An antibody at this site has to cover exposed aromatic and aliphatic side chains on a helix and its neighbouring strands, while also accommodating the polar and charged groups scattered among them. The surface belongs to a RepB family plasmid replication initiator protein from the Chryseobacterium group, and the sequence used may represent just one domain. All structures and binding outcomes here were predicted computationally, and none was measured in an assay.

Target sequence: MEEKLSFYEFTQLSKEEQYNLAFTLGEFINASEKGNVRFALYKLLNSYVEAVYDSTENKIITLTSFLKSD

Starting antibody Fv: VH: QVQLQQSGPRLVRPSQTLSLTCAISGDSINNIFIFWSWIRQSPSRGLEWLGRTQFLSSFYNDYAVSVKSRITVNPDTSRNQFTLQLNSVTPEDTALYYCARWDTGIKALDIWGQGTLVTVSS VL: QSALTQPASVSGSPGQSITISCTGTSSDVGGYNRFSWYQQHPDKAPKVLLYEVSKRPSGVSSRFSGSKSGNTASLTISGLQAEDQADYHCSSVDSSGYVVFGGGTKLTVL

Structure prediction before any mutation:
């Protein structure tokens, strides 16, 4: 059984570590757009990570994580 | 069509710095969905991931534990390229060096450079 | 530590099917990870053959298939051909998101 990364442990990571884990280990769920802004959602163990980026400037605006409710 | 073209010297003396360049065409080094990577291959260790650079709002690097005290990966947006620097080399650093892009959409190294055989000897 | 173990060599005759295994040494490699496979001919760079365990990039023959059971990924080559003689590398990521490789498998076509 794999060891779970707690939500609080995940939130203590740097933004690039969170992004790295989301894009390497995370499961892509969906994406949406609003103008030049894209929202990409990933599931990582019991956490969700949303990357928000500017598609015209090609940079991350913010990275938000939250718990899944059962 | 994405291509990676490597350049750099093929003979390096012990204790010096190994320096290789990977030029990117058909993609941008600041593509936020790509991790730009260096890998080496030797008969004794096989394929060995050395590190990467990635762009979010600025460039961030991750390095394999085995080399992290000696390695630097330097992105260059103006030339659309990235370099590998490995300090204090020994003959054990003799290997075939590759740059490659790791695509987050497929979670794999989908484009590889042509490889550069670097020999470390006096 | 996340390491991937492959057999050093396998062989088969034209027309046969062969399977190459790749076993992770910890549950973090097998629990999260999506395995990829690379084919490498002599004096050439590796080329991605499969990703996400079983998916083929455009241009890769359907003779190459992949599966996973527990911590073990498998590459199966059906209808073996002379051009399949190459080294085959499995790869995954560890719990830190760092890329790891197996030791490689030399396939000989008899």
């Amino acid at each position: 059984m794999e060891e779970k990364l707690s939500f609080y442990e995940f939130t203590q990571l740097s933004k690039e570590e969170q992004y790295n884990l989301a894009f390497t280990l995370g499961e892509f769920i969906n994406a949406s757009e609003k103008g030049n802004v894209r929202f990409a959602l990933y599931k990582l163990l019991n956490s969700y990570v949303e990357a928000v980026y500017d598609s015209t400037e090609n940079k991350i605006i913010t990275l938000t994580s939250f718990l899944k409710s059962d | 069509q994405v291509q990676l073209q490597q350049s750099g010297p093929r003979l390096v003396r012990p204790s010096q710095t190994l320096s290789l360049t990977c030029a990117i065409s058909g993609d941008s080094i600041n593509n936020i969905f790509i991790f730009w990577s260096w890998i080496r291959q030797s008969p004794s260790r096989g394929l060995e991931w050395l590190g990467r650079t990635q762009f979010l709002s600025s460039f961030y690097n991750d390095y394999a534990v085995s080399v992290k005290s000696r390695i630097t990966v330097n992105p260059d947006t103006s030339r659309n390229q990235f370099t590998l620097q490995l300090n204090s080399v020994t003959p054990e650093d003799t290997a075939l060096y590759y740059c490659a892009r790791w695509d987050t959409g497929i979670k794999a190294l989908d484009i590889w450079g042509q490889g550069t055989l670097v020999t470390v000897s006096s | 530590q996340s390491a991937l173990t492959q057999p050093a060599s396998v062989s088969g005759s034209p027309g046969q099917s062969i399977t190459i295994s790749c076993t992770g040494t910890s549950s973090d490699v097998g629990g999260y990870n999506r395995f990829s496979w690379y084919q490498q001919h002599p004096d050439k760079a590796p080329k991605v053959l499969l990703y996400e365990v079983s998916k083929r990039p455009s241009g890769v023959s359907s003779r190459f298939s992949g599966s996973k059971s527990g911590n073990t990924a498998s590459l199966t080559i059906s209808g073996l051909q002379a051009e399949d003689q190459a080294d085959y590398h499995c790869s995954s990521v560890d719990s830190s998101g760092y890329v790891v490789f197996g030791g490689g498998t030399k396939l000989t076509v008899l």

Residues are numbered sequentially along each chain. HC and LC mark the binder's heavy and light chains, and residues without either label belong to the target.

In the starting model, the heavy-chain loops covered the helix around Tyr19, Asn20, Phe23 and Thr24 and reached the strand residues Tyr53 and Asn58 to Ile60. The light chain lay mainly over Leu25. This was the first working design, the reference for each variant until a better one replaced it.

The first design carried HC I32Q in CDR-H1. The isoleucine had rested against Tyr53 and Asn58 and made a backbone hydrogen bond to Tyr19. For this variant, predicted binding deteriorated. The model could not place the complex reliably, so the new contacts were unknown, but a polar amide was probably a poor substitute for branched hydrocarbon beside the Tyr53 ring.

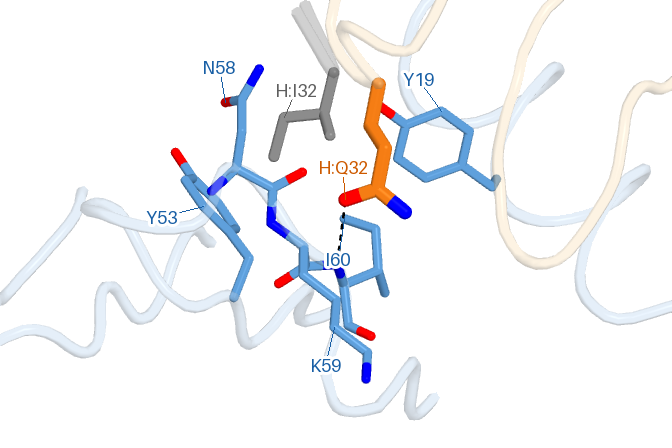
HC I32Q with Tyr19, Tyr53, Asn58 and Ile60, showing the old side chain in gray, the new one in orange and target residues in blue. The close-ups each come from a single predicted structure, whose polar contacts are dashed; some don't hold up in repeat predictions, and the text doesn't count them.

HC L56A shortened a CDR-H2 leucine that lay against Glu16, Tyr19 and Ile60. In sum, the change was computed to be neutral. Alanine kept Tyr19 and Ile60 and formed a main-chain hydrogen bond with the latter, while HC Phe55 gained a backbone hydrogen bond to Tyr19. These bonds may have compensated for the lost packing on Glu16.

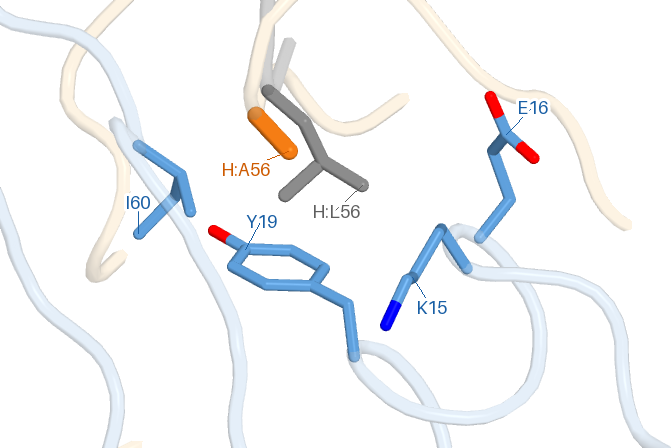
HC L56A with Lys15, Glu16, Tyr19 and Ile60.

HC F35Y added a hydroxyl to a CDR-H1 ring that sat on Thr24. Carrying it, the binder was predicted to bind like the working design. The tyrosine retained Thr24 and both touched and hydrogen-bonded to Asn20, while LC Asp28 came close to the similarly charged Glu2. The new bond perhaps only repaid the cost of taking the hydroxyl out of water.

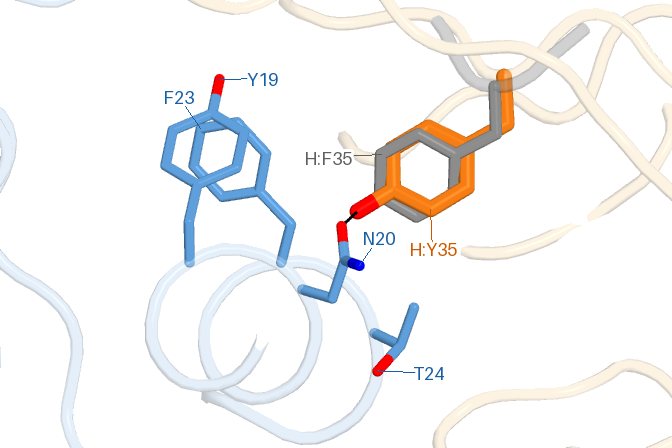
HC F35Y with Tyr19, Asn20, Phe23 and Thr24.

LC V93D put a carboxylate in CDR-L3, where valine had contacted Leu25. The modelled interface was plausibly less stable afterwards. No dependable pose emerged, though the likely difficulty was pressing a charge against a leucine, which offers nothing to replace lost hydration.

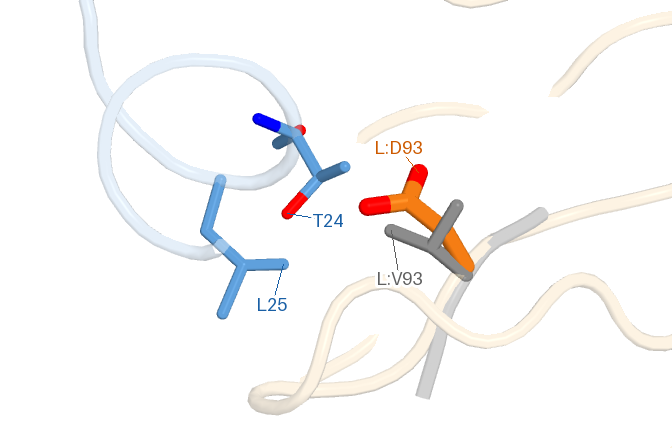
LC V93D, laid onto the working design's pose, with Thr24 and Leu25.

HC R52Y replaced the CDR-H2 arginine that hydrogen-bonded to Asn20. Predicted binding worsened sharply. The variant's placement was too uncertain to read contacts from, but a rigid ring presumably could not reproduce the reach and bonding geometry of arginine.

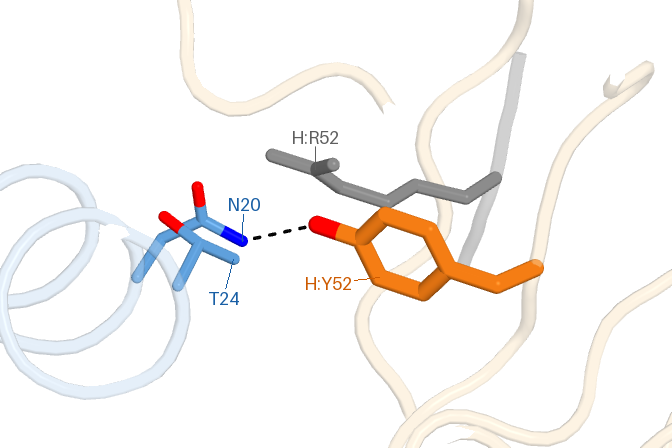
HC R52Y with Asn20 and Thr24.

LC S95P changed a CDR-L3 serine that only grazed Leu21 and Leu25. For this variant, binding was expected to persist unchanged. Proline brushed the same two residues, suggesting that the loop tolerated a stiffer backbone here without profiting from it.

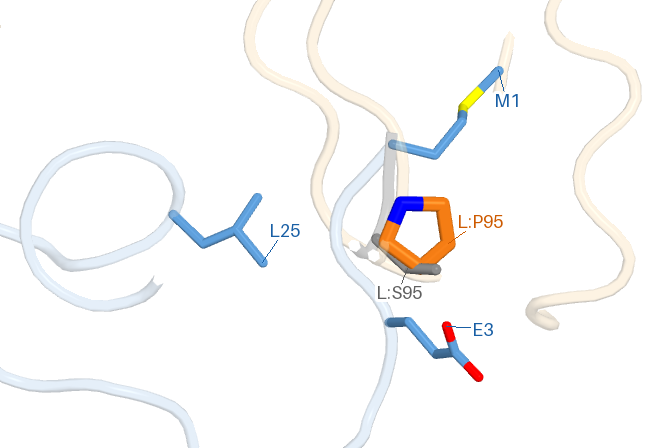
LC S95P with Met1, Glu3 and Leu25.

The next design combined HC I32V with HC Q54F. The isoleucine had engaged Tyr19, Tyr53 and Asn58, whereas the CDR-H2 glutamine scarcely reached Tyr19 and Asn20. Taken together, the changes were predicted to be neutral. Valine lay against Tyr53 and Ile60, and phenylalanine just skimmed Glu16. A branched hydrocarbon seemed adequate at HC position 32, although opposing effects of the two changes could not be excluded.

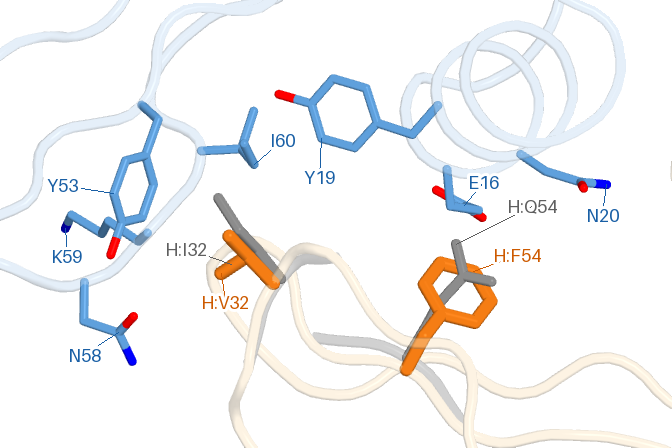
HC I32V and HC Q54F with Glu16, Tyr19, Asn20, Tyr53, Asn58 and Ile60.

LC G31K placed a lysine in CDR-L1, where glycine had made marginal contact with Glu2. With this change, the binder was computed to bind much as the working design did. Lysine formed a salt bridge with Glu2, and LC Arg34 gained a hydrogen bond to the Gly26 backbone. An ion pair so near the target's N terminus was probably too exposed and mobile to contribute much.

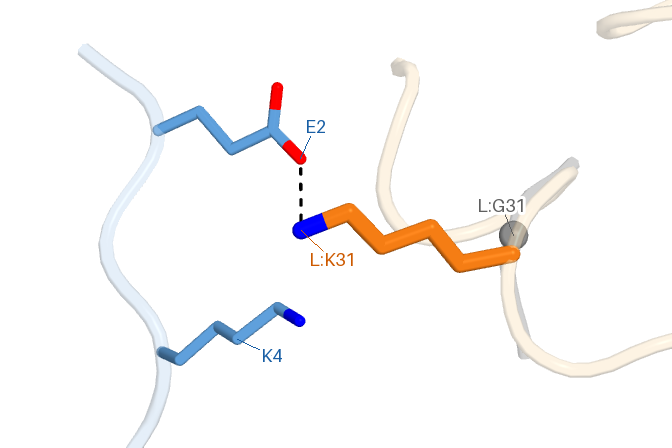
LC G31K with Glu2 and Lys4.

In the same loop, LC S27R replaced a serine that lightly touched Met1 and Glu2. The modelled interface was plausibly as stable as before. Arginine found no lasting partner on the target and most likely stayed in solvent.

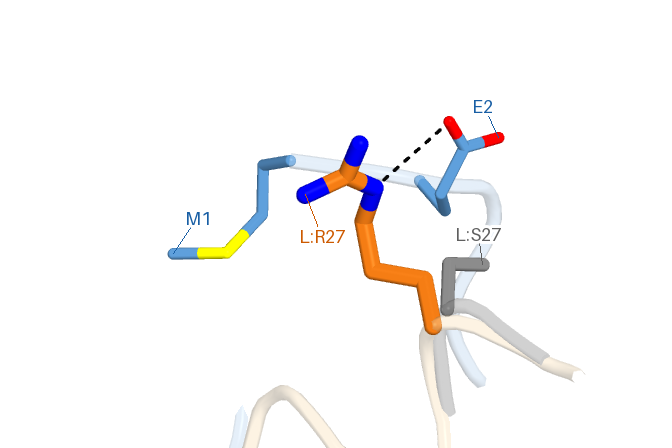
LC S27R with Met1 and Glu2.

LC R34F exchanged a CDR-L1 arginine that had no consistent target contact. Predicted binding held. The ring settled against Leu25, Gly26 and Glu27, and the contacts did not explain why this extra packing brought no benefit.

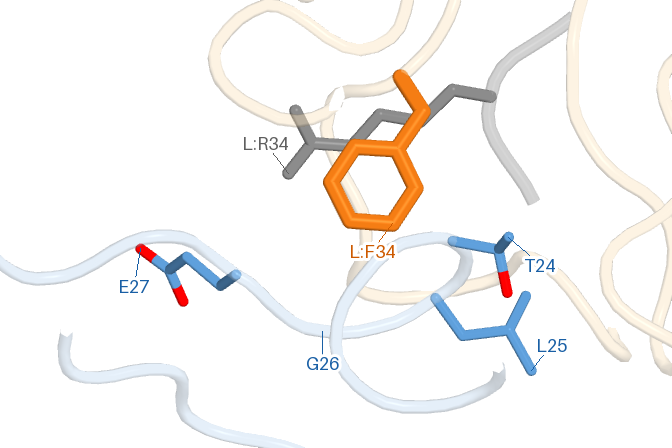
LC R34F with Thr24, Leu25, Gly26 and Glu27.

HC N30F replaced a CDR-H1 asparagine that hydrogen-bonded to Asn58 through both backbone and side chain. For this variant, binding was predicted to deteriorate. There was no trustworthy pose to inspect, but phenylalanine cannot make the amide's hydrogen bond, and its bulk may also have disturbed the backbone contact.

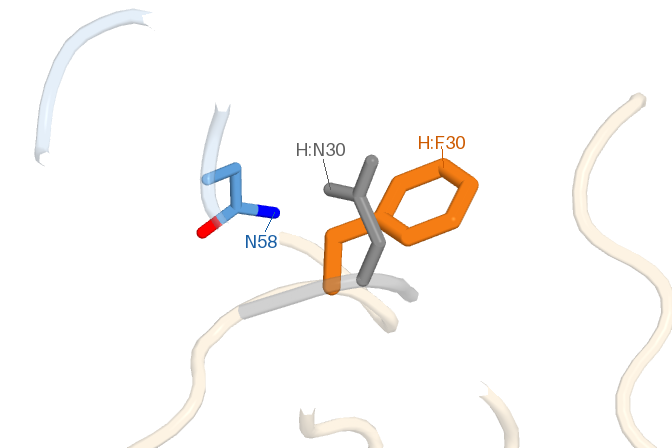
HC N30F with Asn58.

LC S27M returned to the serine at the fringe of Met1 and Glu2. The computed result amounted to a neutral change. Methionine made only glancing contact with Met1. As with arginine, the position seemed too peripheral to matter, and the starting sequence remained the working design.

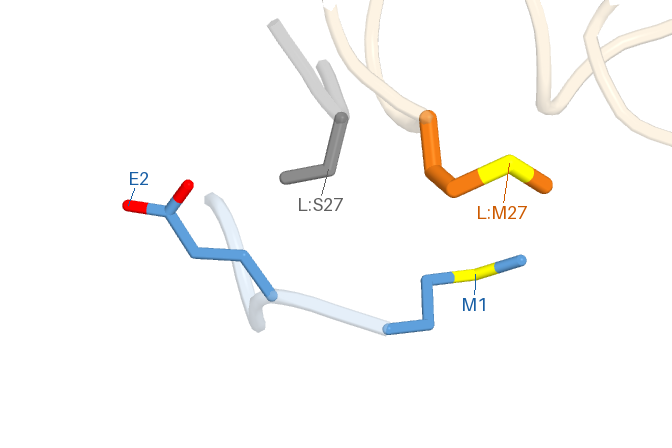
LC S27M with Met1 and Glu2.

HC S57D introduced a negative charge in CDR-H2, where serine had just reached Lys59 and Ile60. Carrying it, the binder was predicted to bind better than the working design. The aspartate made no persistent contact, however, and HC Ile32 lost its packing on Asn58, so direct contacts did not account for the gain. Longer-range attraction to the target's lysines was one possibility. The change was carried forward.

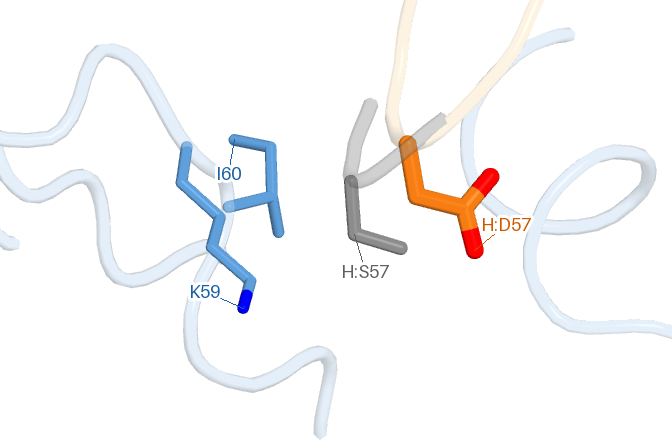
HC S57D with Lys59 and Ile60.

On that background, HC Q54F and HC L56A were made together. The glutamine now hydrogen-bonded to Asn20, and the leucine lay against Glu16 and Tyr19. The resulting interface was predicted to be far more stable, and both changes joined the working design.

Phenylalanine packed against Tyr19, while alanine touched Tyr19 and Ile60 and again paired its backbone with that of Ile60. HC Asp57 gained contact with Tyr19, HC Phe55 with Lys59 and HC Phe35 with Phe23. In exchange, HC Ile32 lost its backbone bond to Tyr19, and HC Phe33 left Phe23 and Tyr53. The smaller side chain may have let CDR-H2 settle against the strand and bring the new ring onto Tyr19. Since HC L56A alone and HC Q54F alongside HC I32V had been neutral, the gain probably depended on the pairing, on HC Asp57, or on both.

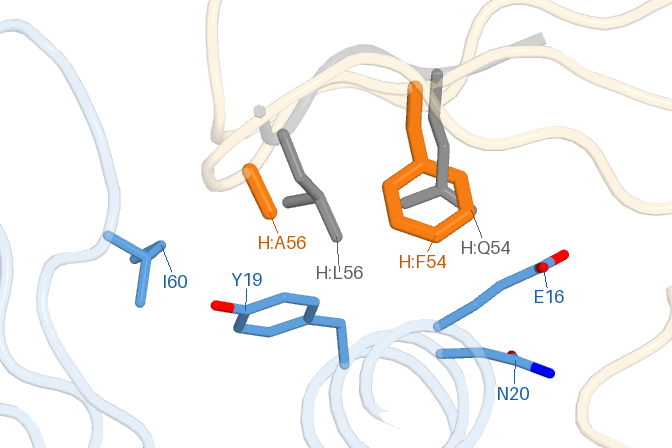
HC Q54F and HC L56A with Glu16, Tyr19, Asn20 and Ile60.

LC Y32K replaced a CDR-L1 tyrosine that had begun against Leu25 and Leu45 but now rested on Lys4. Binding held in the prediction. The lysine made no sustained target contact, which suggested that the ring had contributed little in this arrangement. The change was not kept.

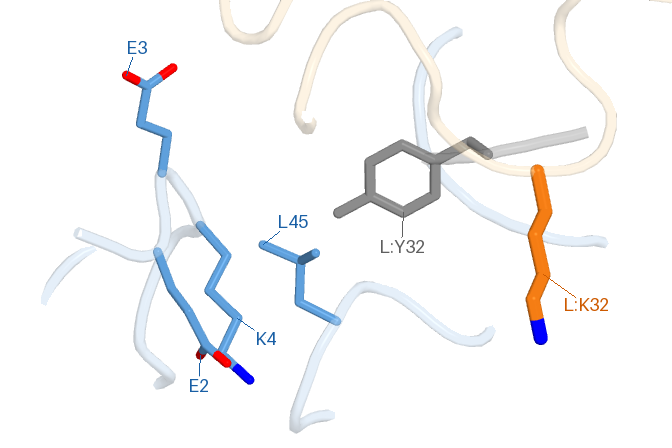
LC Y32K with Glu2, Glu3, Lys4 and Leu45.

Another design paired HC D57S with LC R34V. In the working design, the aspartate by now formed a salt bridge with Lys15 as well as touching Tyr19, and the arginine lay against Leu25. For this variant, predicted binding deteriorated severely, and the working design stood. Serine kept Tyr19 but lost the salt bridge, and valine only brushed Thr24. Losing the charge was a plausible cause, given the earlier benefit of HC S57D, but the lost Leu25 contact could also have mattered.

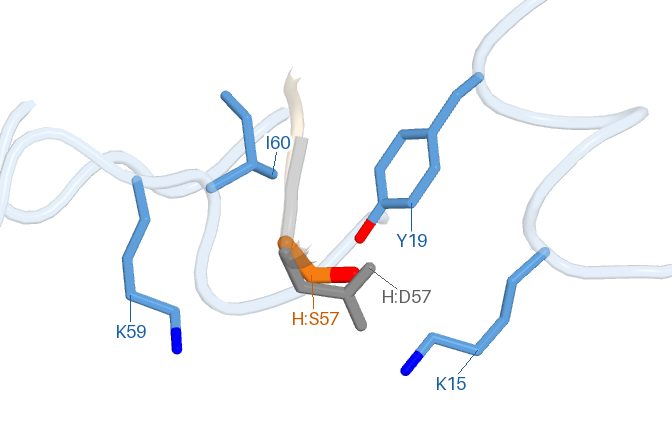
HC D57S with Lys15, Tyr19, Lys59 and Ile60.

HC N31R changed a CDR-H1 asparagine that had no regular partner on the target. The computed result was an improvement, and the change was kept. Arginine had no regular partner either, but HC Ile32 regained Asn58 and HC Phe33 regained Phe23. The effect was probably indirect, perhaps through the conformation of the loop.

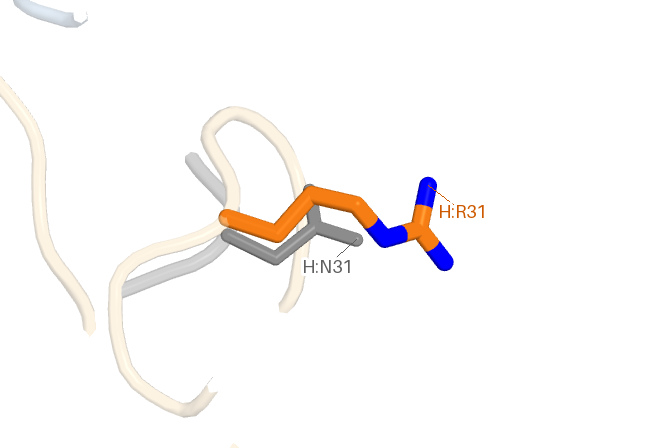
HC N31R, with no target residue close enough to be drawn.

That design was the best overall, with predicted binding far better than at the start and a confidently modelled interface. It carried HC N31R, HC Q54F, HC L56A and HC S57D, with the light chain unchanged.

Final design: VH: QVQLQQSGPRLVRPSQTLSLTCAISGDSINRIFIFWSWIRQSPSRGLEWLGRTFFADSFYNDYAVSVKSRITVNPDTSRNQFTLQLNSVTPEDTALYYCARWDTGIKALDIWGQGTLVTVSS VL: QSALTQPASVSGSPGQSITISCTGTSSDVGGYNRFSWYQQHPDKAPKVLLYEVSKRPSGVSSRFSGSKSGNTASLTISGLQAEDQADYHCSSVDSSGYVVFGGGTKLTVL

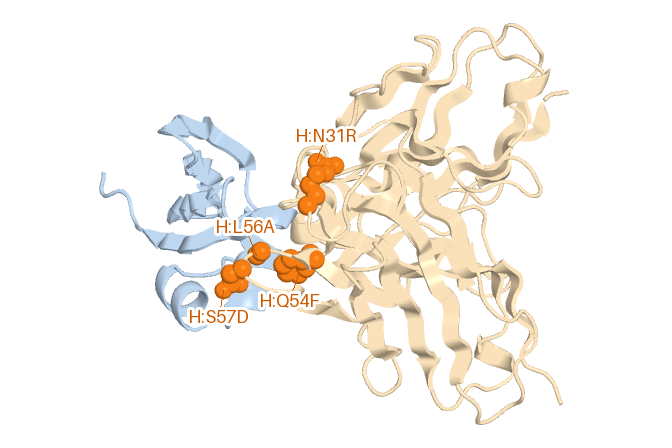
The whole final complex, with the target in pale blue, the binder in pale orange and side chains that differ from the start as orange spheres.

For this target, the predictions favored a binder whose CDR-H2 gathered around Tyr19. That meant a combination of an aromatic ring at HC 54, a small residue at HC 56 with its backbone bonded to Ile60, and a carboxylate at HC 57 within reach of Lys15, flanked by HC Phe55 on Lys59 and HC Tyr60 along the helix. They also favored hydrogen-bonding partners for the target's asparagines, HC Arg52 for Asn20 and HC Asn30 for Asn58, together with a branched hydrocarbon at HC 32 against Tyr53. Arginine at HC 31 appeared to help indirectly. HC Phe33, HC Phe35 and HC Trp102 covered Phe23 and Thr24, although of these only HC 35 was varied, and it accepted tyrosine.

The predictions argued against aromatic replacements for HC Arg52 or HC Asn30, a polar side chain at HC 32, an acid at LC 93 beside Leu25, and giving up HC Asp57 and LC Arg34 together. Extra contacts from CDR-L1, whether to the target's N terminus or to the end of the helix, brought no predicted advantage.